Student: The target is 8-oxo-dGTP diphosphatase from a Candidatus Aminicenantes bacterium, with this sequence: MVKVVAAVIEQGGRFLLARRPEGGPYGSLWEFPGGKVEPGETPEEALQRELKEELGIEAEIKEHLLSFPFRSSHLNVDFIVYRAHLKKGHLQPHDHDELQWVKPEKLMKYALAEPDHFIAEKLQNESAHDKRDAPSDQGKGEKR

The starting design, a 76-residue minibinder, reads: MSEEEYDKKLAERAKKARERLNEILKKAKNPEMLSKMREQFMQVMLSVYEKAGEMTLEEFDELMEELFKQFEKLLQ

Modelled complex:
């Protein structure tokens, strides 16, 4: 079974979303960055490699967030999702059209690729359980 | 039906289901009810995409109707 890793990169209470370039079944949709695990890699090794290739960064891979199978005509994969923290470098969108830092309550306003909805929903539910004050309506940057 | 056509139709149905969920969540009486409905919806959708190709579009529609019927009962 093909495994795909994805990173929830968190900074200042916001999560990184990346927009795919045009083309293909998920073109121009937003996703959490990641990619396929190659033979001989652990999921963590694959995620480090993908983040360096796609974003130009070294990341600290933190706790596992969720795993789930996803099956369609275009994907027959198991997703493995980790939280991550930026360690070195600054973000550069080598494989994406745009990057955005997004508050958890705004994640569902983005046009997400279908599997990424599950990740966003998990994060949104965890934010509600933190017992913090609900964020004020900010209203900016959600039109994408 | 081709696999590509099925995927497209399933994604359209999933989008409509998420829109319907959003309308129901506006009626949630408290944050705990909202979170419970959101979690249940996520678990059902995970089961759908675990079995994609094994579930007809009619079976998906029936599953969604049963789920939203349960949500309406929670709103009472």
């Amino acid at each position: 079974m093909v495994k795909v890793v994805a990173a929830v990169i968190e900074q200042g209470g916001r999560f990184l979303l990346a927009r795919r370039p045009e083309g293909g079944p998920y073109g121009s949709l937003w996703e959490f960055p990641g990619g396929k695990v190659e033979p001989g890699e652990t999921p963590e090794e694959a995620l480090q490699r993908e983040l360096k290739e796609e974003l130009g960064i070294e990341a600290e891979i933190k706790e596992h967030l969720l795993s789930f199978p996803f099956r369609s005509s275009h994907l027959n994969v198991d997703f493995i999702v980790y939280r991550a923290h930026l360690k070195k470098g600054h973000l550069q969108p080598h494989d994406h059209d745009e990057l955005q830092w997004v508050k958890p309550e705004k994640l569902m306003k983005y046009a997400l690729a279908e599997p990424d909805h599950f990740i966003a929903e998990k994060l949104q539910n965890e934010s509600a359980h933190d017992k913090r004050d609900a964020p004020s309506d900010q209203g900016k940057g959600e039109k994408r | 039906m081709s696999e590509e056509e099925y995927d497209k139709k399933l994604a359209e149905r999933a989008k409509k289901a998420r829109e319907r969920l959003n309308e129901i969540l506006k009626k949630a009486k408290n944050p705990e009810m909202l979170s419970k409905m959101r979690e249940q919806f996520m678990q059902v959708m995970l089961s759908v995409y675990e079995k994609a190709g094994e579930m007809t579009l009619e079976e998906f529609d029936e599953l969604m109707e049963e789920l939203f019927k349960q949500f309406e009962k929670l709103l009472q």

How does it sit?

Tutor: Every structure and every effect on binding here is computed, not measured. The binder's second helix lays M45, L46 and Y49 across a patch of target phenylalanines, F68, F70 and F118. Along that helix, R38 meets the target's Q124 and N125, and E50 meets its P69. From the first helix, R18 forms a salt bridge with target E114 and rests against H117, while D7 hydrogen-bonds to S73 in a target loop.

Student: What does R18A/S35A do?

Tutor: It brings a large predicted loss, and the binder can no longer be placed reliably. Alanine cannot reproduce R18's salt bridge to target E114 or its reach to H117. S35, in the second helix, only grazes target N125, so losing the arginine is the likelier cause, though the changes come together. The starting design remains the incumbent.

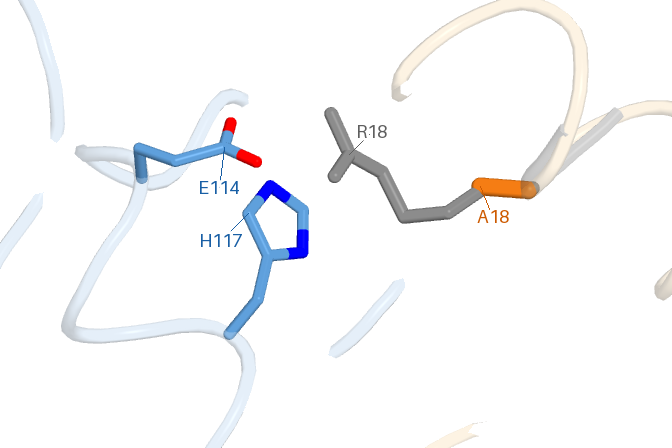
R18A laid onto the starting pose near target E114 and H117, with the old side chain gray, the new one orange and target residues blue. The close-ups each come from a single predicted structure, whose polar contacts are dashed; a bond that most other predictions lack is treated as absent in the text.

Student: And L46I, in the second helix?

Tutor: The modelled interaction gets stronger, and this becomes the incumbent. Isoleucine lies against target F68 and F118 just as leucine does, and binder E4 now reaches target H74. Branching nearer the backbone may fit the aromatic patch better at the same size, but the unchanged partners at 46 leave that unsettled.

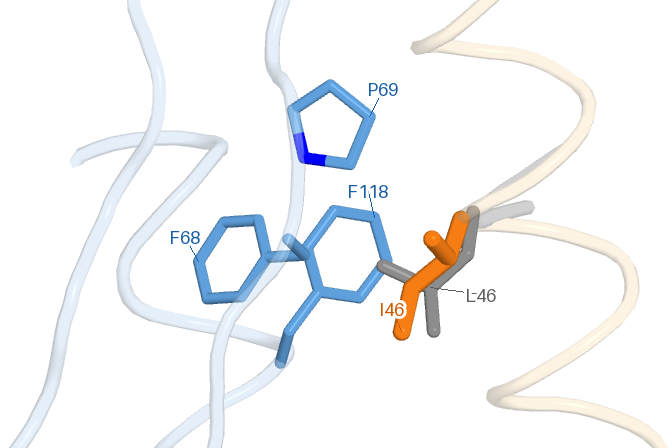
L46I beside target F68, P69 and F118.

Student: How does L34E/A52G fare?

Tutor: It is a predicted gain, and both changes are carried forward. In the second helix, L34 brushes target N125 and A128, whereas glutamate makes no lasting contact. In the loop after that helix, glycine keeps only a trace of alanine's contact with target R71. Meanwhile binder R38 gains a salt bridge to target E121. That might outweigh the lost contacts, but neither change can be credited alone.

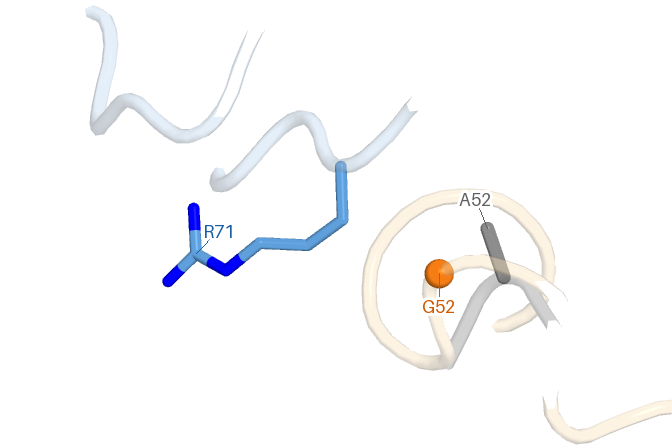
A52G beside target R71.

Student: What about R18T?

Tutor: That is predicted to weaken binding greatly, leaving no dependable placement, so the incumbent stays. Its R18 pairs with target E114 and both leans on and hydrogen-bonds to H117. Threonine is polar, but short and uncharged. Since this change stands alone, position 18 clearly matters to the prediction, probably because arginine delivers a positive charge on a long arm.

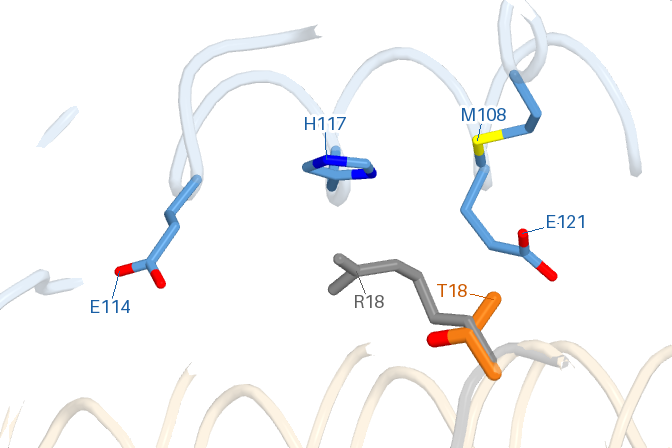
R18T among target M108, E114, H117 and E121.

Student: What comes of Y49F/E50A?

Tutor: The pair is predicted to strengthen binding and joins the incumbent. Phenylalanine keeps tyrosine's contacts with target F70, E114 and F118, and the backbone-to-backbone hydrogen bond with R71. It gives up the hydrogen bond to E114, which therefore looks dispensable. Alanine still covers target P69, and binder E3 gains contact with S73. Shedding polar groups beside a greasy patch may lower the cost of displacing water, though the two effects cannot be separated.

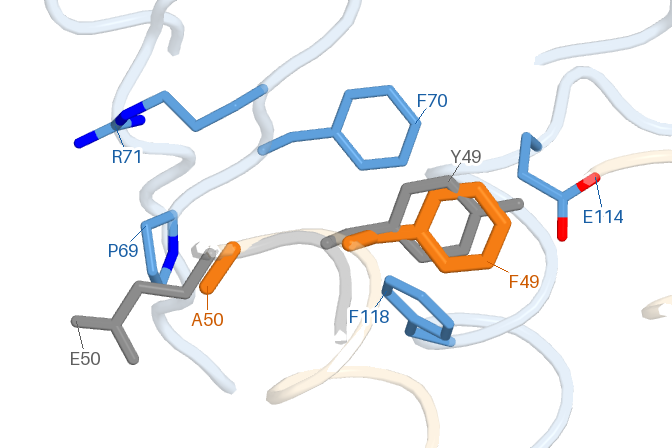
Y49F/E50A with target P69, F70, R71, E114 and F118.

Student: Does S2T/K8R make a difference?

Tutor: Predicted binding is essentially unchanged, and the incumbent stays. Position 2, near the binder's N-terminus, and position 8, in its first helix, have no consistent partner on the target before or after. A salt bridge appears between binder E32 and target R132, without evident benefit.

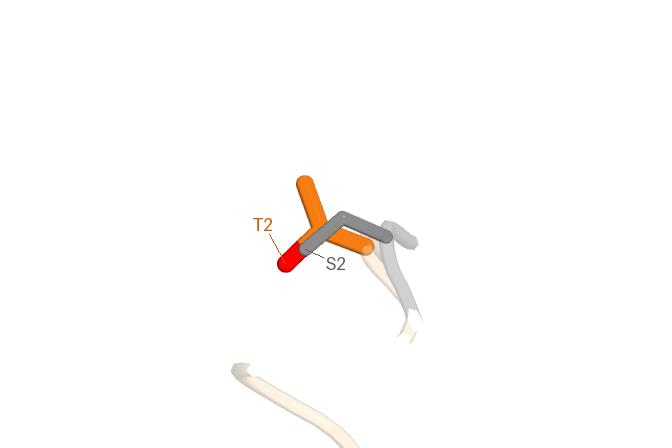
S2T, with no target residue close enough to be drawn.

Student: And L21F, in the first helix?

Tutor: The modelled interaction holds level, so leucine is retained. Both side chains merely skim target E121. The larger ring seems to have room, but finds no new surface to cover.

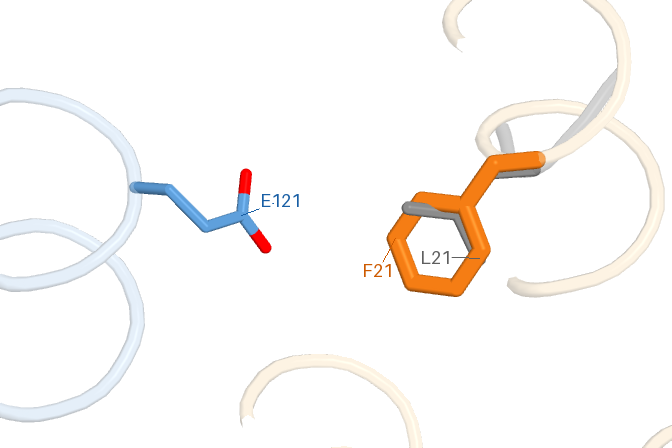
L21F beside target E121.

Student: What happens with D7T/R18H?

Tutor: A large predicted loss follows, with the binder's position left uncertain, and neither change is kept. D7 sits against target S72 and S73 and hydrogen-bonds to both the backbone and side chain of S73; threonine lacks its carboxylate. Histidine is shorter than arginine and mostly neutral, a poor substitute opposite target E114. Given R18T, position 18 could explain this alone, so D7's share is unknown.

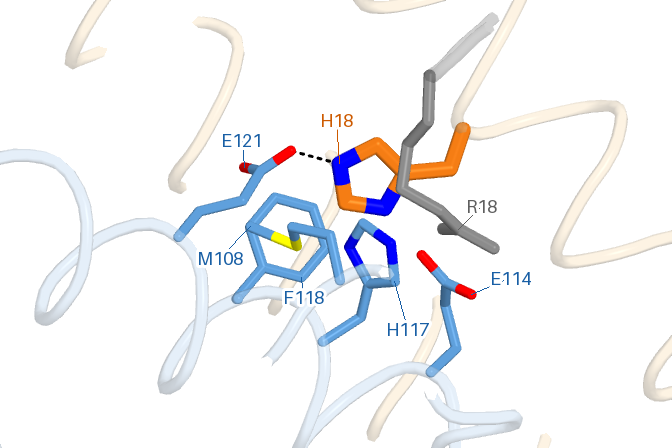
R18H among target M108, E114, H117, F118 and E121.

Student: How about A14L/L21V, both in the first helix?

Tutor: The modelled interaction gets much weaker, and the incumbent stands. Leucine at 14 only brushes target E114, as alanine does, while valine at 21 loses the faint touch on E121. Elsewhere, binder D7 loses contact with target S72, and R18 loses its hydrogen bond to H117. These changes flank R18, so together they may shift the helix that presents it.

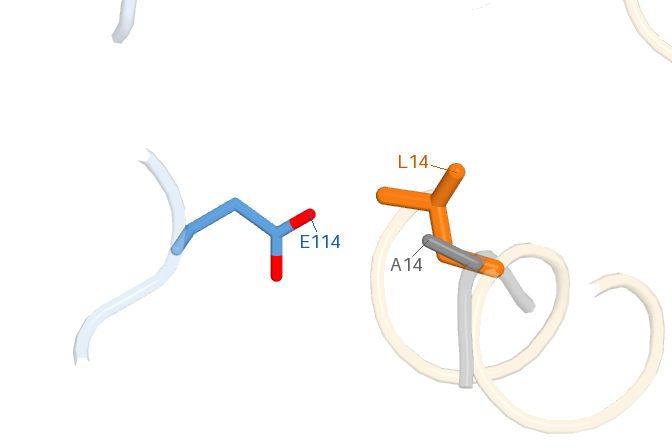
A14L beside target E114.

Student: What does M42F/I46F do in the second helix?

Tutor: It is predicted to weaken binding sharply and is dropped. The incumbent's M42 spans target F118, E121 and K122, but phenylalanine loses K122. At 46, the ring keeps F68 and trades F118 for P69. Binder S35 also loses a backbone hydrogen bond to target N125, R38 loses contact with N125, and A50 leaves P69. Losses so widely spread suggest that the rigid rings, separately or together, prop the helix out of position.

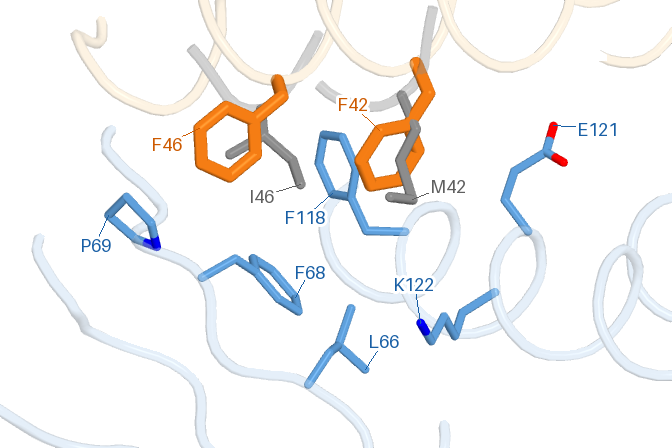
M42F/I46F with target L66, F68, P69, F118, E121 and K122.

Student: And D7E/S35N?

Tutor: That gives a predicted loss, so the incumbent stays. Glutamate preserves the hydrogen bonds to target S73, but not aspartate's close fit against S72 and S73, and binder E4 loses H74. The incumbent's S35 hydrogen-bonds to target N125, whereas asparagine simply rests there. A new hydrogen bond from binder R38 to target Q124 does not compensate. Both replacements are longer, which may spoil short-range polar contacts at either site.

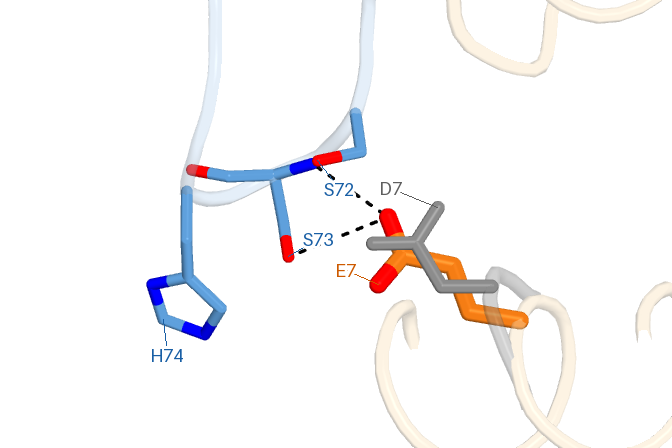
D7E with target S72, S73 and H74.

Student: What about E39D, in the second helix?

Tutor: There is no appreciable predicted change, and E39 stays. Glutamate grazes target K122 and N125, and the shorter aspartate grazes only N125. Despite the opposite charges, the approach to K122 apparently contributes little.

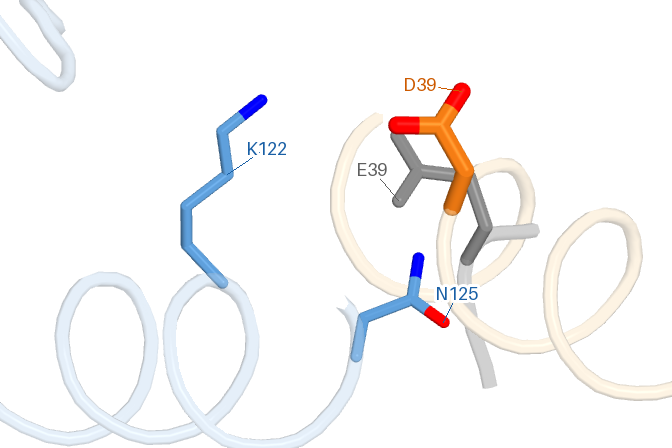
E39D near target K122 and N125.

Student: How does E3L turn out?

Tutor: Predicted binding stays about where it is, and the change is not adopted. At the start of the first helix, glutamate lies against target S73, and leucine adds S72. Small polar serines in a loop probably offer a hydrophobic side chain little reward.

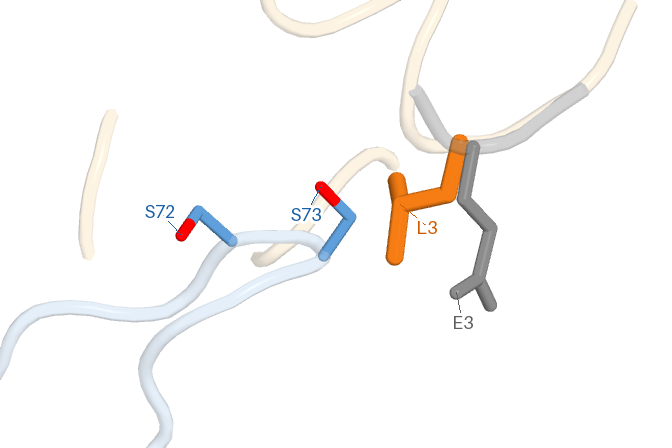
E3L beside target S72 and S73.

Student: What follows from M42Q/F49K?

Tutor: The predicted loss is large, no trustworthy binding position emerges, and the incumbent remains. M42 and F49 both cover target F118, and F49 also meets F70 and E114. Glutamine and lysine would put an amide and a charge against that largely nonpolar surface. Such groups are costly to bury, which is a plausible explanation, though either change could dominate.

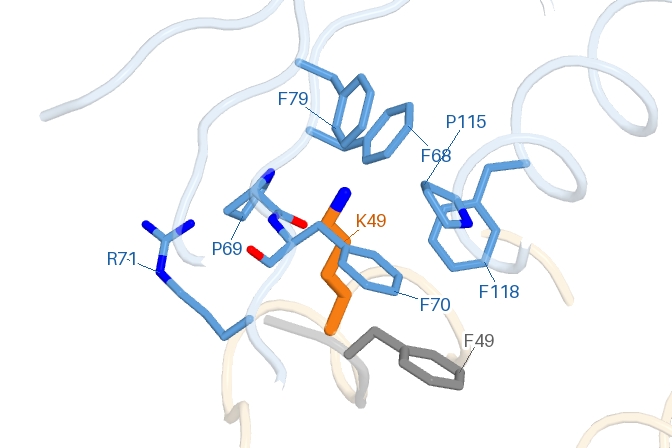
F49K laid onto the incumbent's pose among target F68, P69, F70, R71, F79, P115 and F118.

Student: And L21Q/S35D?

Tutor: The modelled interaction gets weaker, so both are set aside. Glutamine loses leucine's light contact with target E121. Aspartate abandons serine's hydrogen bonds to target N125, instead leaning on and hydrogen-bonding to H129 and forming a salt bridge with R132. Those new contacts do not rescue the pair. As with S35N, losing the bonds to N125 may matter, but position 21 could also contribute.

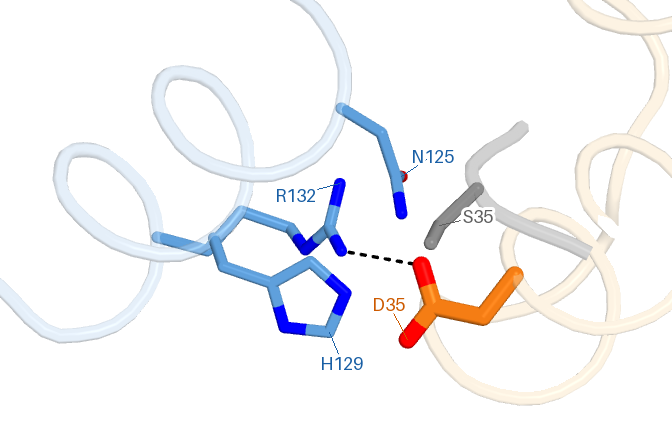
S35D with target N125, H129 and R132.

Student: What does E32Q/K51R do?

Tutor: It leaves predicted binding much the same, and the incumbent holds. Both positions lie in the second helix. Neither glutamate nor glutamine at 32 engages the target consistently, and arginine at 51 skims target R71 just as lysine does. Binder E3 loses its contact with S73 at no evident cost.

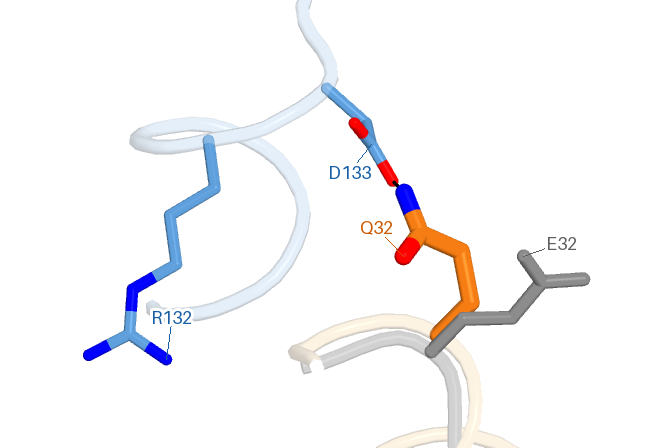
E32Q near target R132 and D133.

Student: Which design comes out best overall?

Tutor: The one carrying L34E/L46I/Y49F/E50A/A52G, a large predicted gain over the start, with a confidently modelled interface. Its sequence is: MSEEEYDKKLAERAKKARERLNEILKKAKNPEMESKMREQFMQVMISVFAKGGEMTLEEFDELMEELFKQFEKLLQ

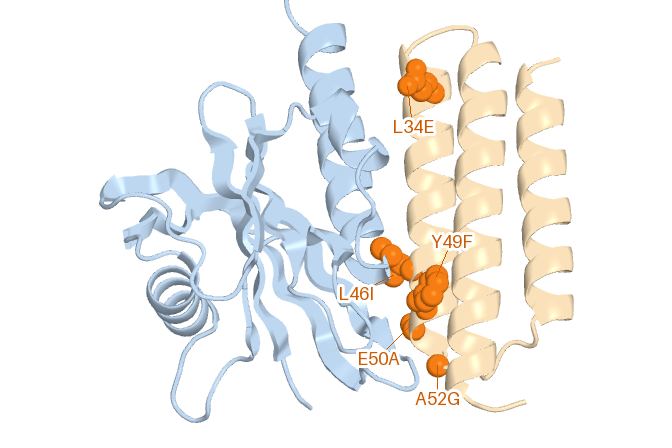
The whole final complex, with the target pale blue, the binder pale orange and the side chains that differ from the start as orange spheres.

Student: So what does this target want from a binder?

Tutor: The predictions favor a hydrophobic center over the target's F68, F70 and F118. The binder supplies it with methionines at 42 and 45, isoleucine at 46 and phenylalanine at 49, whose backbone also bonds to target R71. Alanine suffices at 50, against target P69.

Around that center, they favor polar side chains of the right reach. Binder R18, facing target E114 and H117, has the clearest support, since every variant replacing it loses a reliable placement. Binder D7 against target S73 and S35 against N125 look worth keeping, though they change only in pairs. Binder R38 adds a salt bridge to target E121.

The predictions disfavor shorter, uncharged residues at 18, rings at both 42 and 46, polar residues at both 42 and 49, and the A14L/L21V pair flanking the arginine. The changes tried at peripheral positions 2, 3, 8, 32, 39 and 51 offer no predicted gain, even when they add a contact.